Biochemist: The target is an anaphase-promoting complex subunit 4 WD40 domain-containing protein from Platyhelminthes, possibly just one domain of it: MNLELLEAFHQNYPEAADGYLERIKKDDGSKDAGCATYAITLQFNRVGSLLAIGCNDGRIEIWDHVTRRISKVLVAHAHPVCSLSWSRDSRKLLSASTDNTVSIWNVLSSACEQTFQFPCPVMKVQFNARKPDQLLVCPMRHAPVVISVPSGAPTIIQPEDENDLSIVASYDRRGRYIYTGNSKGKVCIYETKDFQLISSFKSTSAANAALNR

The starting design is a 94-residue minibinder: GPELVDSSLKVRPVPPPDDPDELRLQAVAENTRRLGGEEYSGTNRFVFTVRRDDRERFLRDLERFAREALQAPLSDEDRERLRRFLEELFRRRR

Predicted starting complex, target first:
């Protein structure tokens, strides 16, 4: 580990963006090439009081669903936000982008606490509801990866028997298992304590992202 | 398992609070690991408030941060470098 001590103040220290959007404009389906801002993904927190909105311009908006007011805007990514996940206590928000990064946000402070760089665009992310030190990450055209938090240590989740590339993955609701599906309809089940494969079977709906819902 | 290829801890002052006996320091911990021929990087960020009369609390908190993010303790040399760094930063606070 190399310790670096920087003596000058960082005058342009990036503060958490707390931009107040004038309004969210719903596109009517008419697009200029890459000019219009629109929502790509939506995610309610567990209790349903807040809605996180991932935008094509890399921003994340957090709405109070009851009052229909913007609570916060995060300038989160340089590319579209593909996936969002709330922590169980609603204090953290996990985001993934085609800019190859995954970030963890402190919702109250709007600060970016952690960023993980992947070798490719990231299509899906998910907190483990039971184990706050685990993240499930689905990079494009790669096997699913579990990231240990805060270290960032990766564990690849793939069946070792056949080199099958899993294209979808999800935790179960209680965070004990990871289900993966591949393009051949094989579903594999892994235990989250040690990531050992416990079971596998064929499914006609492996392409559906709603595994074990 | 994943091979730790690189790790670093950066500490820099950020705009301080109005109290001249306080500083704010941003710590940034970065690591890079190799697994399966691919590299994976992680960055952890935290802003500490440091009091002039409780600098040792900051050193303890920073060591915890480094152990959690990098699995690496601060050496005695690192702690001494940090004490001198804080002394200089507080000397500039007037």
């Amino acid at each position: 580990m190399n310790l670096e001590l920087l003596e000058a103040f960082h005058q342009n220290y990036p503060e958490a963006a707390d931009g107040y959007l004038e309004r969210i404009k719903k596109d009517d389906g008419s697009k200029d090439a890459g000019c219009a801002t629109y929502a790509i993904t939506l995610q309610f927190n567990r209790v349903g009081s807040l809605l996180a909105i991932g935008c094509n311009d890399g921003r994340i908006e957090i709405w109070d669903h009851v009052t229909r007011r913007i609570s916060k805007v995060l300038v989160a990514h340089a590319h579209p936000v593909c996936s969002l996940s709330w922590s169980r206590d609603s204090r953290k928000l996990l985001s993934a982008s085609t800019d190859n990064t995954v970030s963890i946000w402190n919702v109250l402070s709007s600060a970016c606490e952690q960023t993980f760089q992947f070798p490719c665009p990231v299509m899906k992310v998910q907190f483990n509801a039971r184990k706050p030190d685990q993240l499930l990450v689905c990079p494009m055209r790669h096997a699913p990866v579990v990231i240990s938090v805060p270290s960032g240590a990766p564990t690849i989740i793939q069946p070792e028997d056949e080199n099958d590339l899993s294209i979808v993955a999800s935790y179960d609701r209680r965070g004990r298992y990871i289900y993966t599906g591949n393009s051949k309809g094989k579903v594999c089940i892994y235990e989250t304590k040690d990531f050992q494969l416990i079971s596998s079977f064929k499914s006609t709906s492996a392409a559906n992202a709603a595994l074990n819902r | 398992g994943p091979e730790l290829v690189d790790s670093s801890l950066k500490v820099r002052p950020v705009p301080p609070p109005d109290d001249p006996d306080e500083l704010r320091l941003q710590a940034v911990a970065e690591n890079t690991r190799r697994l399966g021929g691919e590299e994976y990087s992680g960055t952890n960020r935290f802003v500490f408030t440091v009091r002039r009369d409780d600098r040792e609390r900051f050193l303890r908190d920073l060591e915890r941060f480094a152990r959690e993010a990098l699995q690496a303790p601060l050496s005695d040399e690192d702690r001494e470098r940090l004490r001198r760094f804080l002394e200089e930063l507080f000397r500039r606070r007037r």

Where do they meet?

Structural biologist: The binder's first strand pairs with the target's N-terminal strand, around N2 to L6, with the binder's second helix alongside. Its third strand pairs with target E113 to Q117, and its second lies against target S151 to I156. All the structures are computed, and the effects on binding are predictions from evaluating those models, not measurements.

Biochemist: What does S41R do in the binder's third strand?

Structural biologist: It is computed to be strongly unfavorable. S41 shares a backbone hydrogen bond with target Q117, and with arginine the model cannot place the binder reliably. Arginine has the same backbone groups, so its bulk or charge may be the difficulty. The starting design remains the parent sequence.

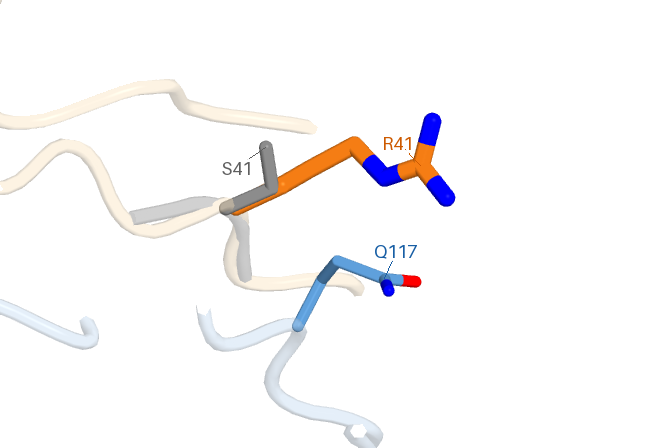
S41R near target Q117, with the variant laid onto the earlier pose, the old side chain gray, the new one orange and target residues blue. In every panel, a dashed line is a polar contact in that particular model; the description keeps to bonds found in a majority of the models.

Biochemist: And Q71S, in the loop after the binder's first helix?

Structural biologist: Predicted affinity is essentially unchanged. Glutamine only grazes target S151, and serine makes no consistent contact, so there seems little to lose. Elsewhere, binder N44 gains contact with target P150, while binder Q26 leaves target Y13. The edit is not kept.

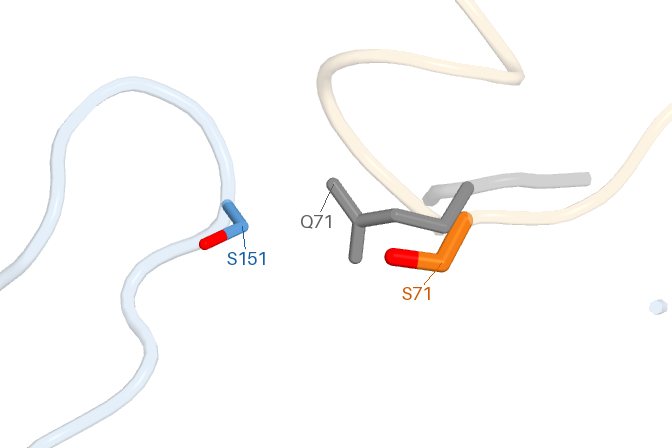
Q71S beside target S151.

Biochemist: How about K10P in the first strand, with E68Y and A69L in the first helix?

Structural biologist: That variant is a far poorer predicted binder and is dropped. In the parent sequence, K10 rests against target E4, while E68 and A69 skim target P150 and S151. The variant has no dependable placement. Proline could distort the strand, or the larger helix residues could crowd the target, but their effects cannot be separated.

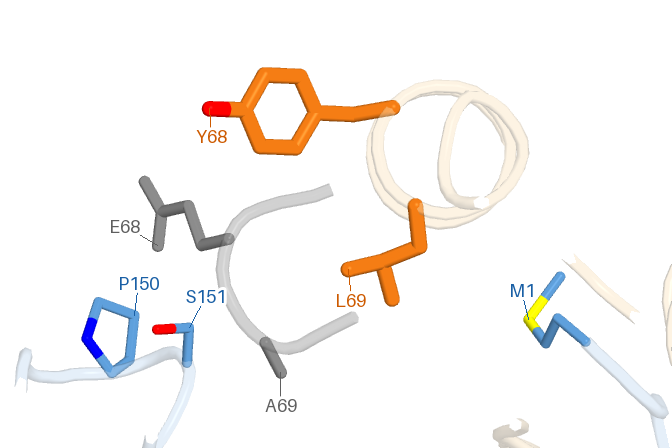
E68Y and A69L near target M1, P150 and S151, with the variant laid onto the earlier pose.

Biochemist: Suppose the first strand takes L9Y, V11M and R12H together?

Structural biologist: Predicted affinity decreases sharply, so the parent sequence stands. Tyrosine keeps leucine's contacts with target M1 and L3 and adds N2, and histidine still touches target L6. Methionine, however, loses valine's packing on target L5 and its backbone bond to L6, and binder L82 also comes off L5. Looser strand pairing is a plausible cause, though no single edit can be blamed.

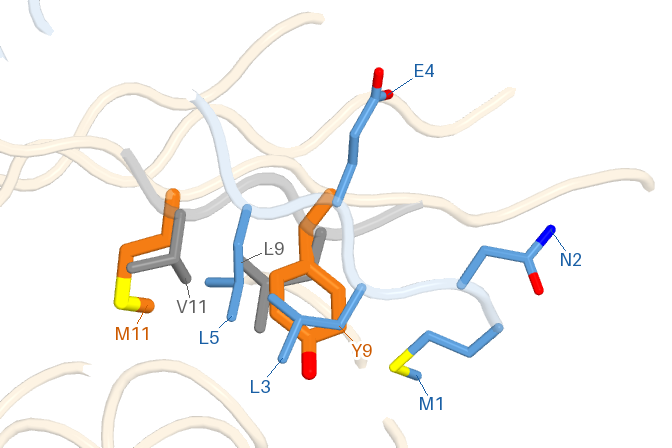
L9Y and V11M along target M1 to L5.

Biochemist: What about N44L, E68N and R81L, spread over the third strand and both helices?

Structural biologist: The combination ranks far worse and is discarded. Binder N44 and R81 hydrogen-bond to the backbone of target P150 and L3, respectively, which leucine side chains cannot do. E68 is only marginally in contact. Losing those polar anchors may matter, but the variant's position is too uncertain to tell.

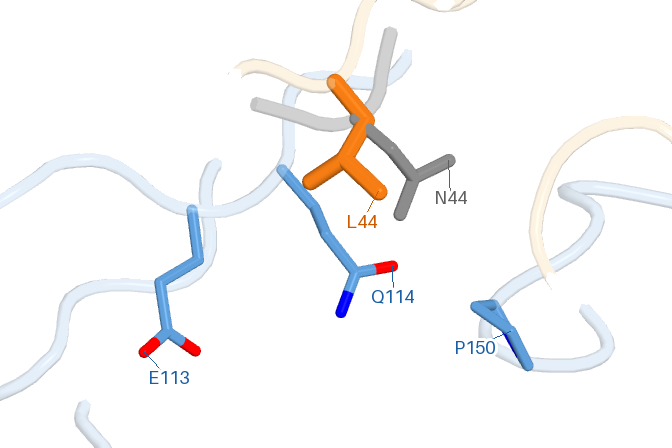
N44L near target E113, Q114 and P150, with the variant laid onto the earlier pose.

Biochemist: What happens with A72E, in the loop between the binder's helices?

Structural biologist: Predicted affinity increases. Alanine simply touches target M1, whereas glutamate keeps that contact and hydrogen-bonds to the M1 backbone. A carboxylate is a good acceptor for the start of a chain, which probably explains the gain, even though binder Q26 loses contact with target Y13. This becomes the parent sequence.

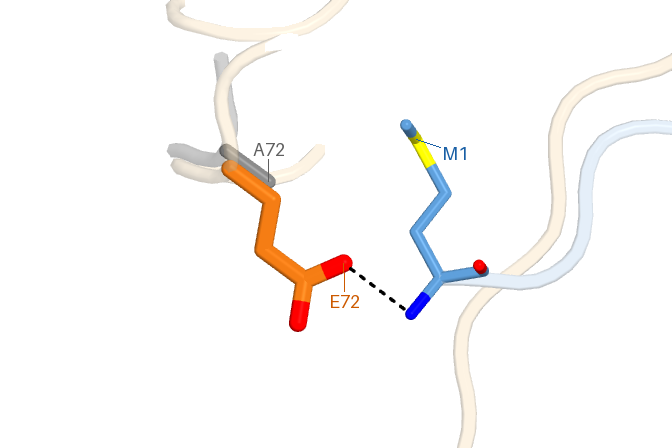
A72E beside target M1.

Biochemist: With E72 in place, how does S7P fare in the first strand?

Structural biologist: It is computed to be unfavorable, and serine stays. Both residues make a backbone hydrogen bond with target N2, so the contacts do not explain the result. Proline's restricted backbone may suit the strand less well.

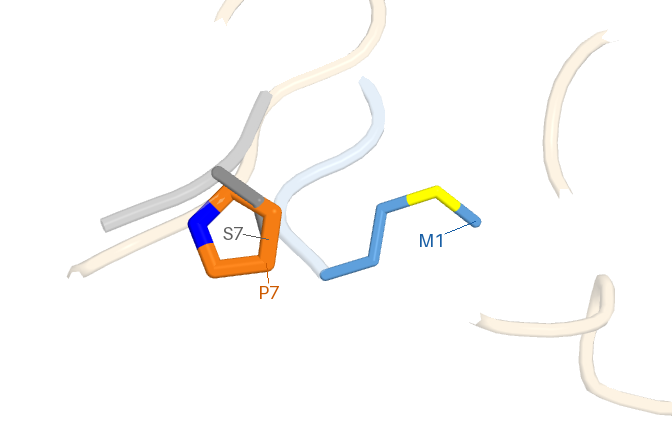
S7P near target M1.

Biochemist: And R12Y, farther along that strand?

Structural biologist: That is a poorer predicted binder, so arginine is retained. Either side chain lies against target L6, leaving no obvious lost contact. With target E15 nearby, giving up the positive charge could be the cost.

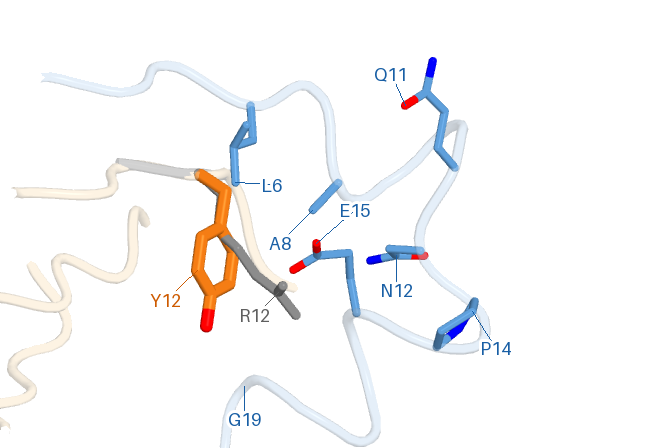
R12Y with target L6, E15 and neighboring residues.

Biochemist: What comes of P16V in a loop, R33W in the second strand and G42A in the third?

Structural biologist: Together they are predicted to be advantageous. Where arginine touches target A153, tryptophan spreads across S151, G152, A153 and P154, and hydrogen-bonds to the S151 backbone. A broad ring with an NH donor suits such a stretch of small residues and exposed backbone. Alanine's methyl group settles against target F116, which glycine hardly reaches. Position 16 has no persistent contact either way, though binder P13 gains one with target F9. The credit cannot be divided, and all three edits join E72 in the parent sequence.

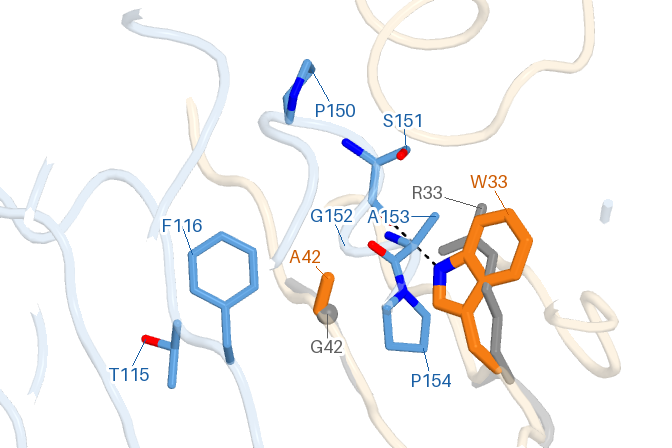
R33W and G42A with target T115, F116 and P150 to P154.

Biochemist: How does L9H alone compare with that?

Structural biologist: It ranks worse and is not adopted. Histidine keeps the contacts with target M1 and L3 and the backbone bonds to N2 and E4. However, binder S7 loses its bond to N2, and binder P13 shifts from target F9 toward E7 and A8. A polar ring probably fits the greasy M1 and L3 side chains less well than leucine does.

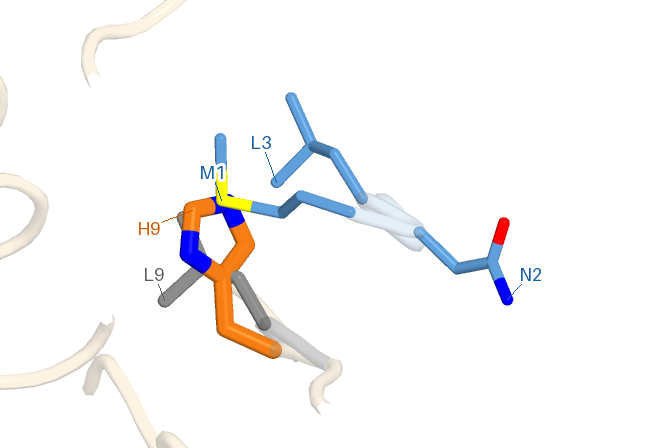
L9H beside target M1, N2 and L3.

Biochemist: And L9A, combined with R45I in the third strand and F85M in the second helix?

Structural biologist: Predicted affinity decreases, leaving the parent sequence as it is. Alanine preserves the strand pairing at position 9 but no longer reaches target M1 or L3. Isoleucine keeps the backbone bond to target E113 and touches Y13, yet gives up arginine's hydrogen bonds to T115 and the C112 backbone. Methionine holds target L5 but loses L6. Any of these losses could contribute.

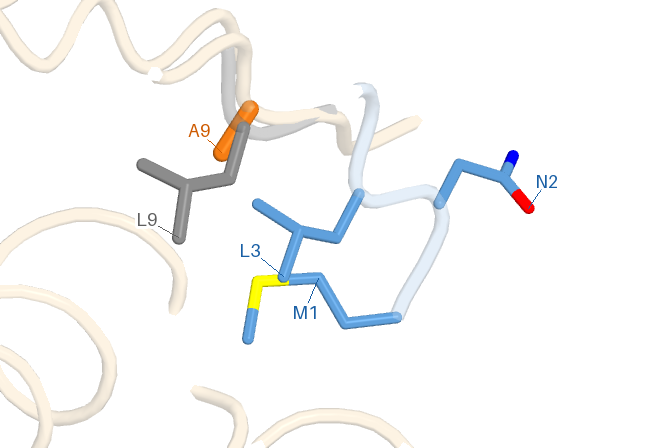
L9A beside target M1, N2 and L3.

Biochemist: What about the loop edits P15S and E72D, with E68R in the first helix?

Structural biologist: The set is computed to be unfavorable and is left out. Serine loses proline's packing on target Y13 and only brushes F9. Arginine makes little contact with target P150, where E68 now rests. Aspartate preserves both the contact and the hydrogen bond with target M1, so the other edits look likelier causes, although neither is isolated.

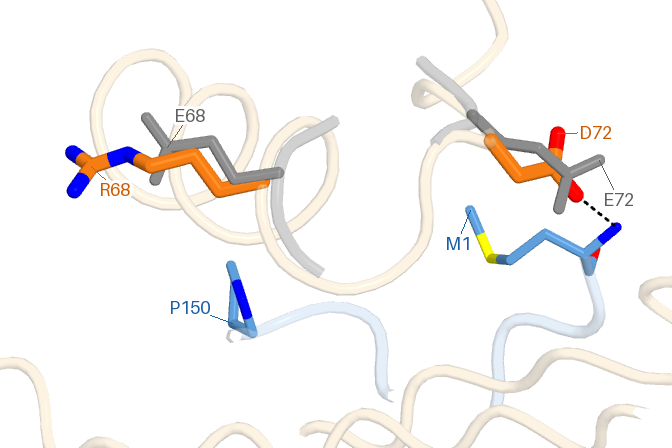
E72D and E68R with target M1 and P150.

Biochemist: What does A42I do in the third strand?

Structural biologist: It gives a poorer predicted binder, so alanine stays. Isoleucine still meets target F116 and also reaches S151 and G152, while binder P13 loses target F9. More contact need not mean a better fit. Binder W33 also lies against S151 and G152, and a branched side chain may crowd that space.

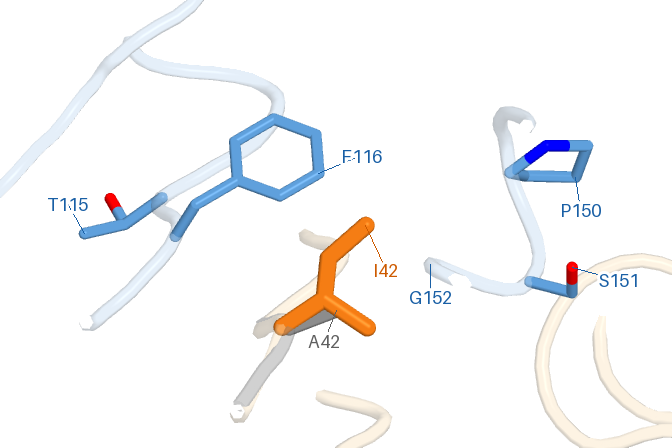
A42I among target T115, F116 and P150 to G152.

Biochemist: And A42P and T43A in that strand, together with E72R?

Structural biologist: They are predicted to be severely damaging and are rejected. In the parent sequence, A42 touches target F116, T43 pairs with the T115 backbone, and E72 bonds to M1. No convincing arrangement emerges for the variant. Proline may disrupt the strand, alanine favors strands less than threonine, and arginine reverses the charge beside M1, but these remain possibilities.

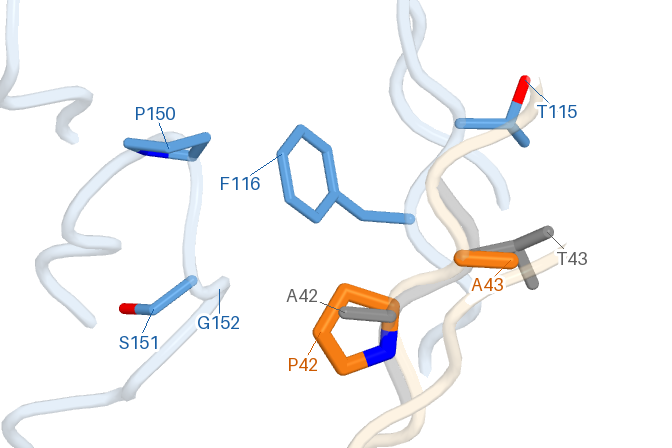
A42P and T43A near target T115, F116 and P150 to G152, with the variant laid onto the earlier pose.

Biochemist: How do N44F and R45D in the third strand fare with R81K in the second helix?

Structural biologist: That variant ranks far worse and is not kept. Phenylalanine lies against target Q114 and P150 but lacks asparagine's hydrogen bonds to them. Aspartate loses arginine's bonds to target C112, E113 and T115, and brings a negative charge near E113. Lysine loses the bond to the target L3 backbone. The combined loss of hydrogen bonds probably accounts for the drop.

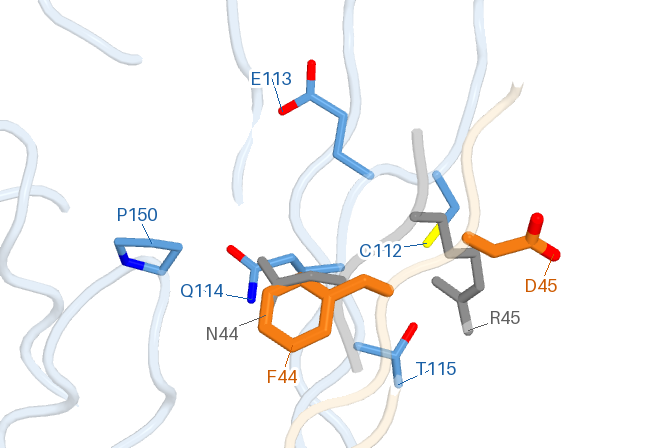
N44F and R45D with target C112 to T115 and P150.

Biochemist: Which design comes out best overall?

Structural biologist: The one carrying P16V, R33W, G42A and A72E. It is a far better predicted binder than the start, with a confidently modelled interface: GPELVDSSLKVRPVPVPDDPDELRLQAVAENTWRLGGEEYSATNRFVFTVRRDDRERFLRDLERFAREALQEPLSDEDRERLRRFLEELFRRRR

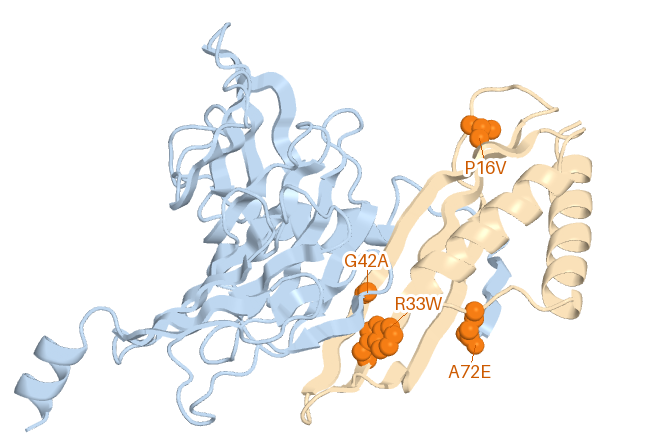
The final complex, with the target pale blue, the binder pale orange and side chains that differ from the start as orange spheres.

Biochemist: So what does this target want from a binder?

Structural biologist: The predictions favor backbone pairing along both target strands, through binder positions 7, 9 and 11 on one side and 41, 43 and 45 on the other. Around the target's N-terminal strand, the best model uses hydrophobic L9, V11, L82 and F85, an acidic residue at 72 for the M1 backbone, and arginines at 12 and 92 that form salt bridges with target E15 and E7.

It also has aromatic W33 and Y40 against target P154, and a small alanine at 42 against target F116. Binder N44, R45 and R81 supply hydrogen bonds that appear worth preserving, though they are only ever changed in combinations. The predictions argue against proline in the pairing strands, arginine at 41, isoleucine at 42, histidine at 9 and tyrosine at 12.